Researcher: The target is a DNA-binding PadR family transcriptional regulator from Actinomycetes: MAPRNMTQAAFFVLTALADQPRHGYGILREVEELSEGAVQMRVGTLYGVLDRLTSDELIVLDREEVQQGRLRRYYRLTDEGTAALDAEAERLAAGASAAKKRIAEGRRSPGSAPGTTGTPATGHGLAGGLA

The starting minibinder is: SNLSPEEREKAREQRKEEFEADYYEMLRDIAKTKKAIKNSSSKKERKKLKKLLKLFIQDAKNFVEEYKDEFV

Predicted starting complex, target first:
């Protein structure tokens, strides 16, 4: 039941929908802005992500409009989608904090590695399968 | 999928229409951004708008290739 891993693209798509419904191209632009260019999707890739998120019931069609003779489909988060996004955002924040802490610890003592145990690192260790 | 051949073709045509609507929106963004650059009174604002225009043009180029790959 618990989701496995949310892709980075899915995370930013859900984030783009968190404040208002958006149509496909509007989502694409918002993802590029939110990710500061780190997530650059082709439009077809975006629609594949939207299809997957719809199938997972994290988003739904909000409305359709005809604008200047062209069909526009707007998507919005479901309650499940909002909850999934919130949980993933918390997980990412915790991971970012841990990474920054490890980097800071590594900078304080050249030649003294963080997490050094009392056991010298010699050769290879046997694989310890922990059940 | 559980879609009939007719339903699959209708879904493909609907997606093609969405792609085409997206392309038209990209062109409007390019035109609006060019107009905003021309009308800007701030050098800082113009620099930001030129960056945005470059991104919009690249998106439109990428779209043309993707549309060909998907529908032509």
């Amino acid at each position: 039941m618990a989701p496995r891993n949310m892709t980075q693209a899915a995370f930013f798509v859900l984030t783009a929908l968190a404040d208002q419904p958006r149509h496909g191209y509007g989502i694409l632009r918002e993802v590029e802005e939110l990710s500061e260019g780190a997530v650059q999707m082709r439009v077809g890739t975006l629609y594949g992500v939207l299809d997957r998120l719809t199938s997972d019931e994290l988003i739904v069609l909000d409305r359709e409009e005809v604008q200047q003779g062209r069909l526009r489909r707007y998507y919005r988060l479901t309650d499940e989608g909002t909850a999934a996004l919130d949980a993933e955002a918390e997980r990412l924040a915790a991971g970012a904090s841990a990474a920054k802490k490890r980097i800071a610890e590594g900078r304080r003592s050249p030649g003294s590695a963080p997490g050094t145990t009392g056991t010298p690192a010699t050769g290879h260790g046997l694989a310890g399968g922990l059940a | 999928s559980n879609l009939s051949p007719e339903e699959r073709e209708k879904a493909r045509e609907q997606r093609k229409e969405e792609f085409e609507a997206d392309y038209y929106e990209m062109l409007r963004d390019i035109a609006k951004t060019k107009k905003a650059i021309k009308n800007s009174s701030s050098k800082k604002e113009r620099k930001k708008l030129k960056k945005l225009l470059k991104l919009f043009i690249q998106d439109a180029k990428n779209f043309v290739e993707e549309y060909k790959d998907e529908f032509v």

Every structure and binding outcome here comes from prediction, not measurement.

Would E66T in the binder leave binding unaffected?

Modeller: Yes, predicted binding is essentially unaffected, and the start remains the baseline. On helix 2, Glu66 rests against target Arg42 and hydrogen-bonds to the backbone of target Val43 and Gly44. Threonine simply touches Val43, while binder Asp22 gains contacts with target His23 and Gly24, perhaps compensating.

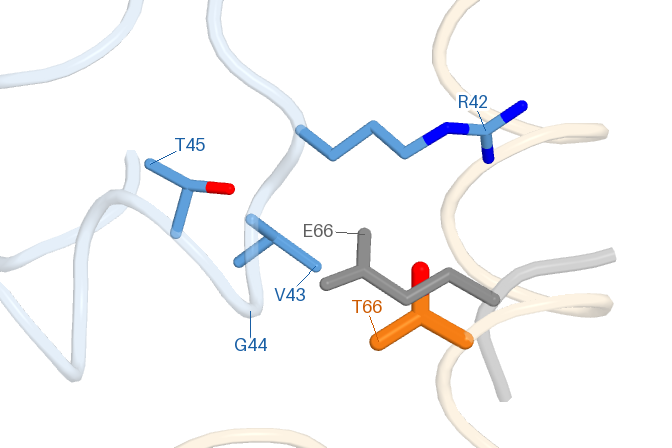
E66T beside target Arg42, Val43 and Gly44, with the old side chain gray, the new one orange and target residues blue. These views use one predicted model apiece and draw its polar contacts as dashes; some don't hold up in repeat predictions, and the text doesn't count them.

Researcher: What do E20D, D22N and E66D do to affinity?

Modeller: They lower predicted affinity. Binder Glu20 has no steady contact, but Asp22 hydrogen-bonds to target Tyr47 and the backbone of target Tyr25, and binder Glu66 has its backbone bonds. The variant cannot be placed confidently, so the cause is unclear.

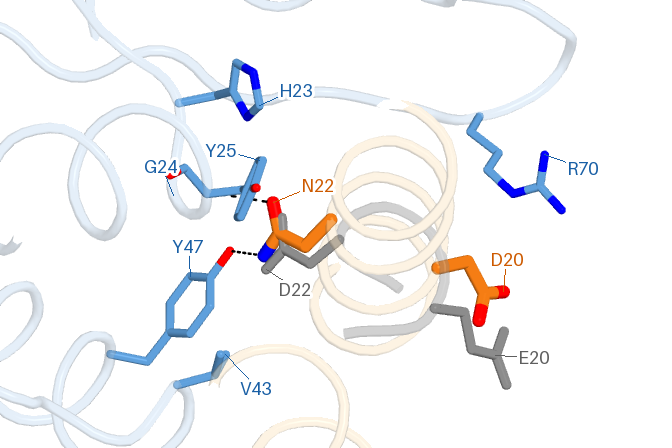
D22N and E20D, with target Tyr25, Tyr47 and Arg70.

Researcher: After F63Y and E65T, does the binder bind more or less avidly?

Modeller: Less avidly, the prediction suggests. Binder Phe63 lies against target Val43, while Glu65 only grazes target Arg42. An added hydroxyl may suit that nonpolar contact poorly, but there is no reliable pose, and neither substitution is isolated.

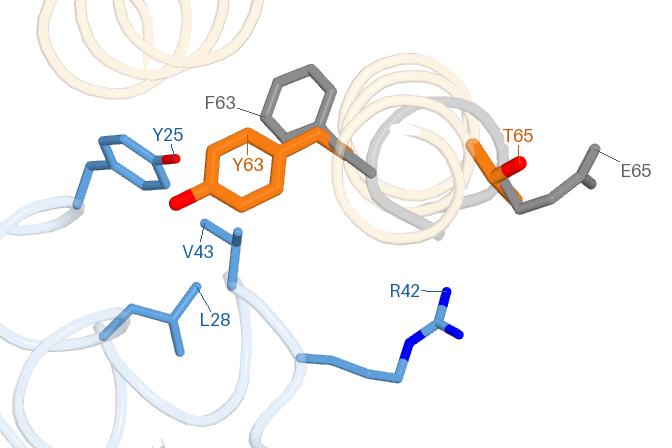
F63Y and E65T, with target Arg42 and Val43.

Researcher: Is binding impaired by Q14R, D22N and D59N?

Modeller: Yes, predicted binding is impaired, and the placement is uncertain. Binder Gln14 leans on target Arg73, which could repel an arginine. Neutralizing binder Asp59 might ease repulsion from target Glu32, but any such benefit is outweighed.

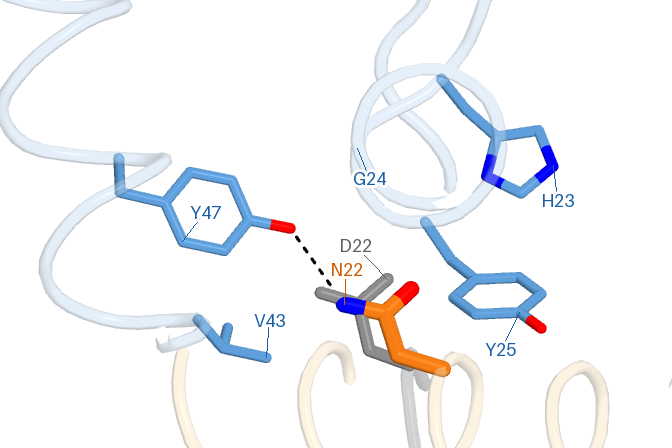
D22N, with target Gly24, Tyr25 and Tyr47.

Researcher: Is it true that F19Y would leave binding unaffected?

Modeller: No, predicted binding rises greatly, and this becomes the baseline. On helix 1, Tyr19 sits against target Val43 and Tyr47 just as phenylalanine does, while binder Ala21 loses contact with target Arg70. Tyrosine keeps the ring and adds a hydroxyl, but the contacts don't explain the gain.

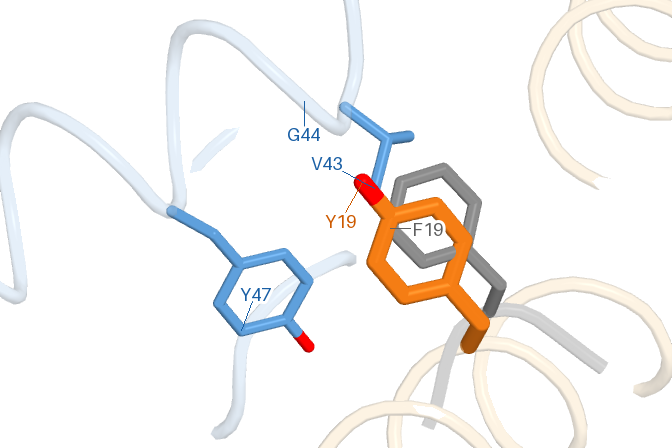
F19Y, with target Val43, Gly44 and Tyr47.

Researcher: What do E25D and F56R do to affinity?

Modeller: They raise predicted affinity, and both carry forward. The shorter Asp25 still touches target Tyr25 and pairs with target Arg72, adding a hydrogen bond to target His23. Arg56 keeps phenylalanine's contact with target Arg29, despite their like charges, and forms a salt bridge to target Glu32. Binder Asp59 also no longer sits near that glutamate. Better charge matching may help, though either substitution could be responsible.

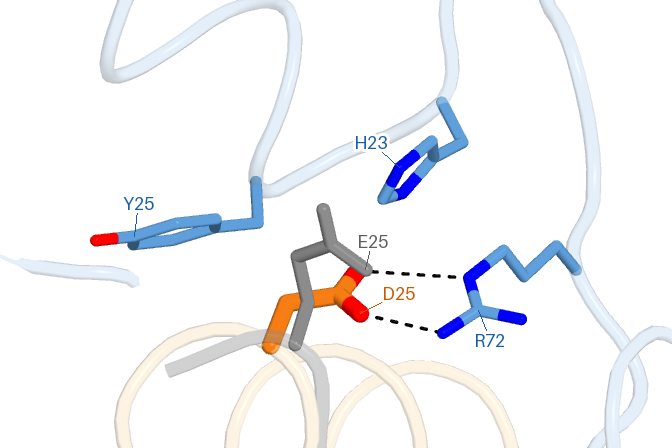
E25D, with target His23, Tyr25 and Arg72.

Researcher: With D22V, is binding tighter or looser?

Modeller: Apparently neither; modelled binding looks unchanged, so the baseline stays. Valine keeps contact with target Tyr25 but gives up aspartate's hydrogen bonds. Binder Tyr19 also loses target Tyr47, and binder Asp25 loses target His23. Nonpolar packing may offset those losses.

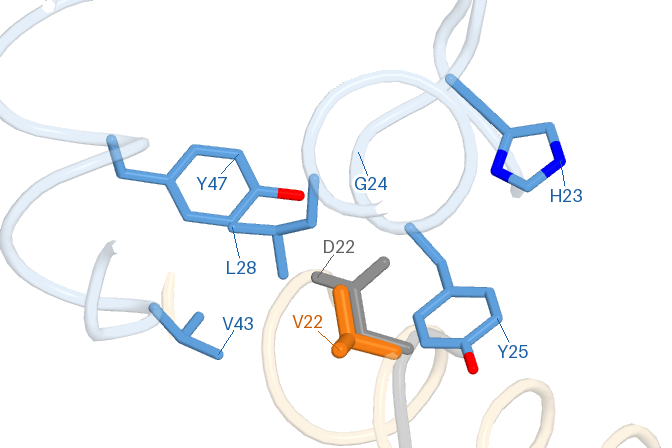
D22V, with target His23, Tyr25 and Tyr47.

Researcher: Do Q14R, D22N and M26S impair binding?

Modeller: Yes, severely, in the prediction. Arg14 brings positive charge beside target Arg73. Asn22 keeps aspartate's hydrogen bonds, and Ser26 still touches target Tyr25, though with less nonpolar surface to offer than methionine. Repulsion and thinner packing could both contribute, outweighing a new salt bridge from binder Glu66 to target Arg42.

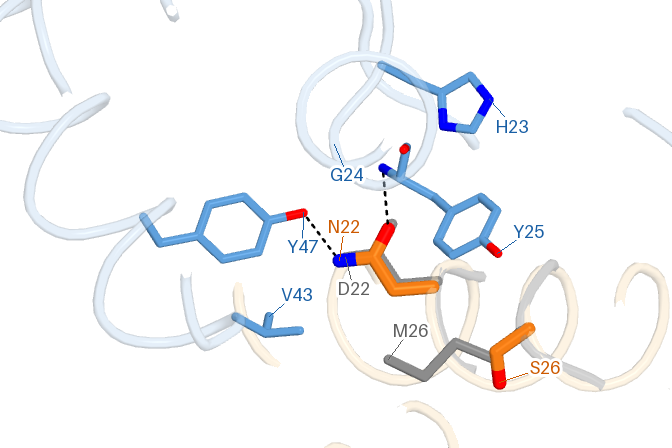
D22N and M26S, with target Tyr25 and Tyr47.

Researcher: Would R15V and D29Y leave binding as it is?

Modeller: No, predicted binding drops sharply, with no dependable pose. In the baseline, Arg15 lies along target Tyr47 and pairs with target Asp51, while Asp29 hydrogen-bonds to target Tyr25 and pairs with target Arg29. Neither replacement is charged, so lost salt bridges are a plausible cause.

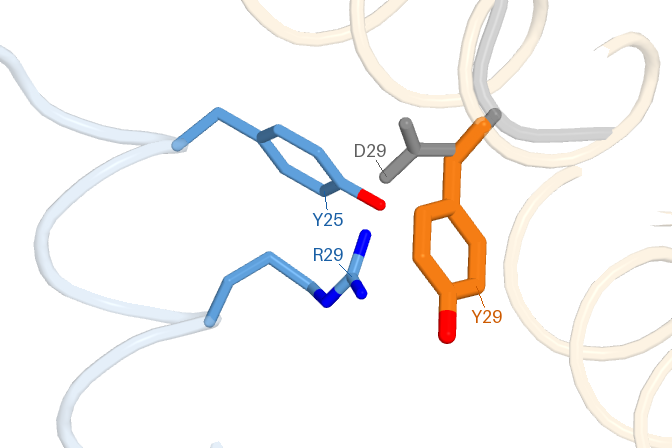
D29Y laid onto the earlier design's pose, with target Tyr25 and Arg29.

Researcher: How do E18D, D22V and E66D affect affinity?

Modeller: They raise computed affinity, giving a new baseline. Asp18 stays against target Tyr47, loses glutamate's hydrogen bond to target Tyr75, and turns contact with target Arg73 into a salt bridge. Asp66 trades a backbone bond to target Gly44 for a salt bridge with target Arg42. Val22 sheds aspartate's hydrogen bonds and nestles against target Gly24 and Tyr25. Since D22V alone changes little, the shorter acids may supply the gain, possibly in concert with it.

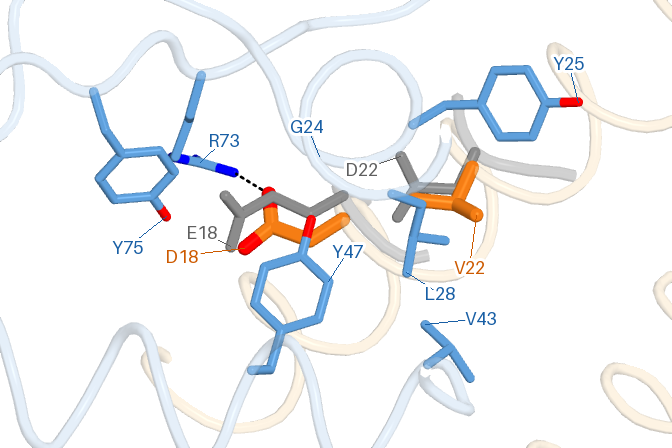
D22V and E18D, with target Gly24, Tyr25, Tyr47 and Arg73.

Researcher: After R56A and D66L, does it bind more or less avidly?

Modeller: Far less avidly, as modelled. Ala56 makes no steady contact, abandoning target Arg29 and Glu32. Leu66 touches target Val43 instead of pairing with target Arg42. Helix 2 thus loses salt bridges at both positions, which probably explains the drop.

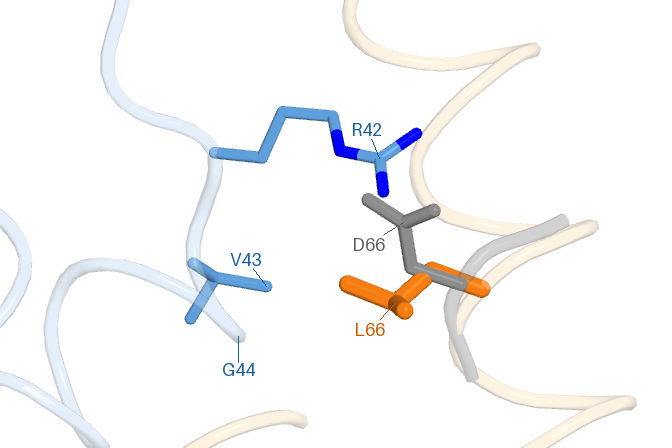
D66L, with target Arg42, Val43 and Gly44.

Researcher: Is binding impaired by E17L, R28H and D59I?

Modeller: Yes, it is expected to weaken. Leu17 loses glutamate's salt bridge to target Arg73, His28 loses arginine's hydrogen bond to target Gln68, and Ile59 loses aspartate's salt bridge to target Arg29. Binder Arg56 also stops pairing with target Glu32, so the disruption seems to spread to a neighbor.

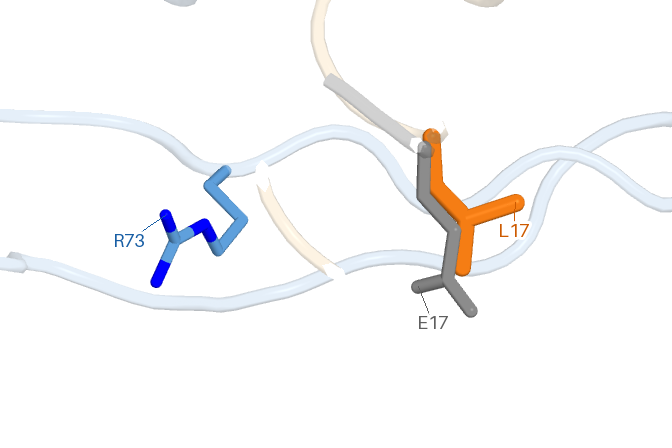
E17L, with target Arg73.

Researcher: Would binding be unaffected by D25V and R56E?

Modeller: No, predicted binding falls steeply, and no trustworthy pose emerges. Valine cannot keep Asp25's salt bridge to target Arg72, and reversing binder Arg56's charge would put an acid near target Glu32. Either could be costly.

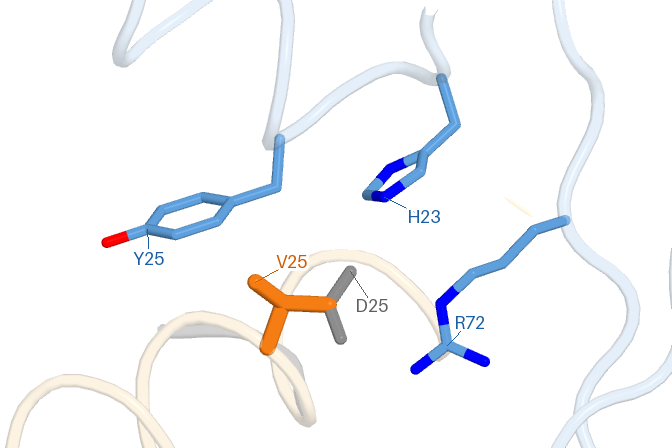
D25V laid onto the earlier design's pose, with target His23, Tyr25 and Arg72.

Researcher: What do Q14V, E17Y and D66A do to affinity?

Modeller: They lower predicted affinity greatly. In the baseline, Gln14 and Glu17 both engage target Arg73, and Asp66 pairs with target Arg42. Disturbing both helices' hold on these arginines may be too much, though the variant's placement is too uncertain to tell.

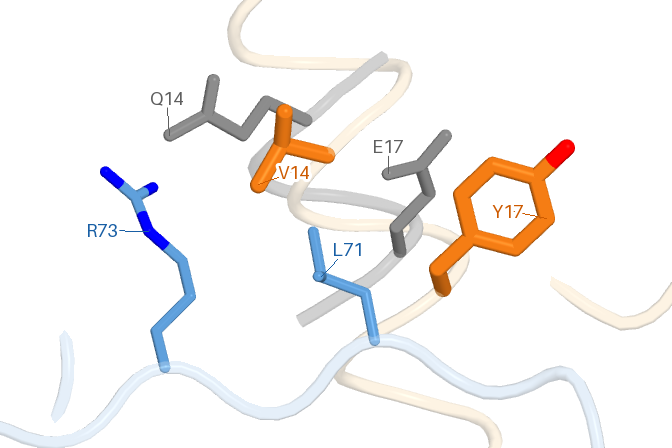
Q14V and E17Y, with target Leu71 and Arg73.

Researcher: With N62D and D66Y, is binding stronger or weaker?

Modeller: Weaker, the prediction suggests. Asp62 loses asparagine's contact with target Arg42, and Tyr66 replaces the salt bridge to that arginine with packing and a hydrogen bond. Binder Tyr67 gains contacts with target Val43 and Gly44, apparently without making up the difference.

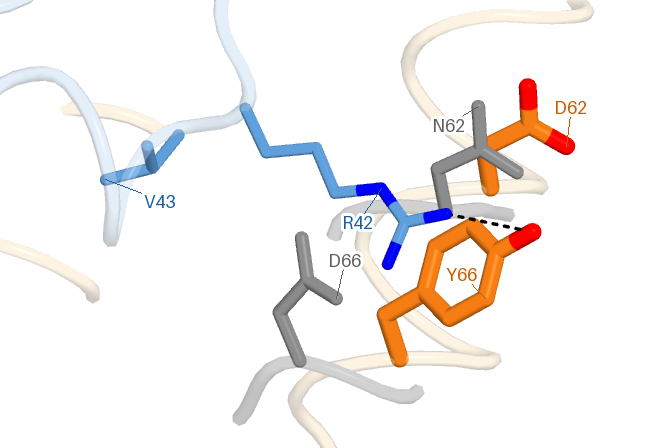
D66Y and N62D, with target Arg42 and Val43.

Researcher: Do R15F, E17S and Y19G impair binding?

Modeller: Yes, predicted binding is badly impaired. Phe15 touches target Val43 and Tyr47 but forfeits arginine's salt bridge to target Asp51. Ser17 hydrogen-bonds to target Arg73 in place of a salt bridge. Gly19 loses the ring's packing altogether, and glycine tends to destabilize helices. Their separate effects are unresolved.

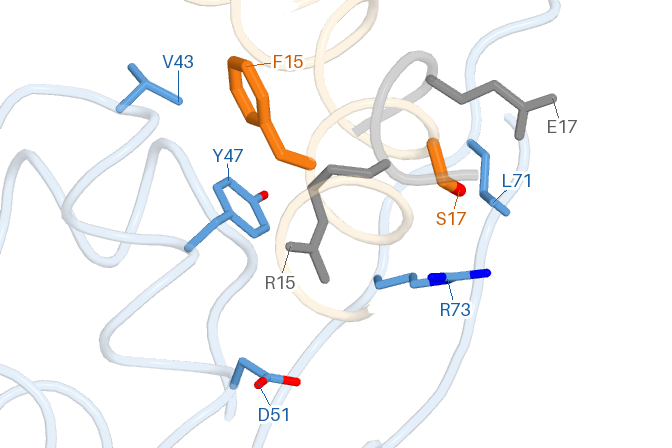
R15F and E17S, with target Val43, Tyr47, Asp51 and Arg73.

Researcher: Is it true that E17Y alone would leave binding unaffected?

Modeller: Yes, predicted binding is essentially unaffected, and the baseline stays. Tyr17 loses the salt bridge to target Arg73 and makes no steady contact. That bridge looks dispensable, which points to the accompanying substitutions in the earlier variants altering binder Glu17.

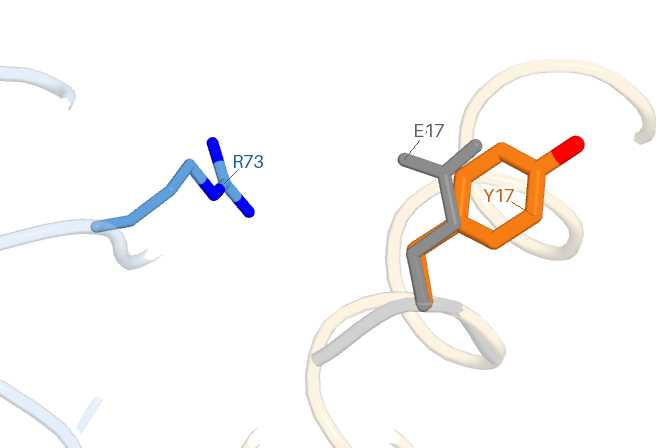
E17Y, with target Arg73.

Researcher: Which design comes out best overall?

Modeller: The one carrying E18D, F19Y, D22V, E25D, F56R and E66D. It is predicted to bind far better than the start, with a confidently modelled interface: SNLSPEEREKAREQRKEDYEAVYYDMLRDIAKTKKAIKNSSSKKERKKLKKLLKLRIQDAKNFVEDYKDEFV

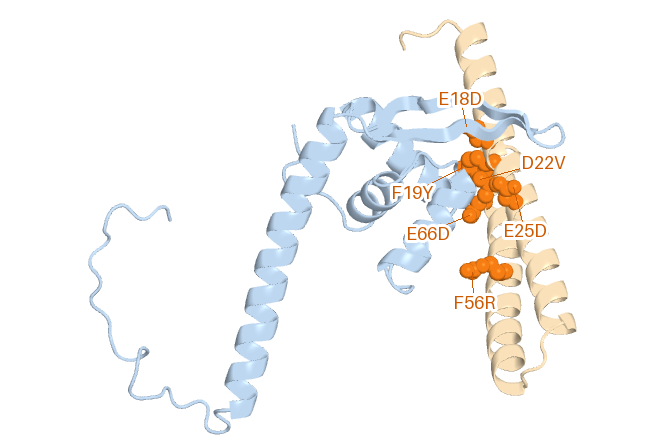
The final complex, with the target pale blue, the binder pale orange and side chains that differ from the start as orange spheres.

Researcher: What does this target want from a binder?

Modeller: The predictions favor packing around target Tyr25, Val43 and Tyr47, bordered by matched charges. Binder Tyr19 has the clearest individual support. Binder Met26 and Phe63 add nonpolar contact, and position 22 accepts valine or aspartate.

Around that core, they favor short acids facing the target's arginines: binder Asp18, Asp25, Asp59 and Asp66 meet target Arg73, Arg72, Arg29 and Arg42, respectively. Binder Arg15 and Arg56 answer target Asp51 and Glu32, and binder Asp29 hydrogen-bonds to target Tyr25. Binder Glu17 appears replaceable.

They disfavor arginine at binder position 14, very small side chains at 19 and 26, and stripping or reversing several paired charges. Those cautions, like most of the charge preferences, rest on substitutions made together.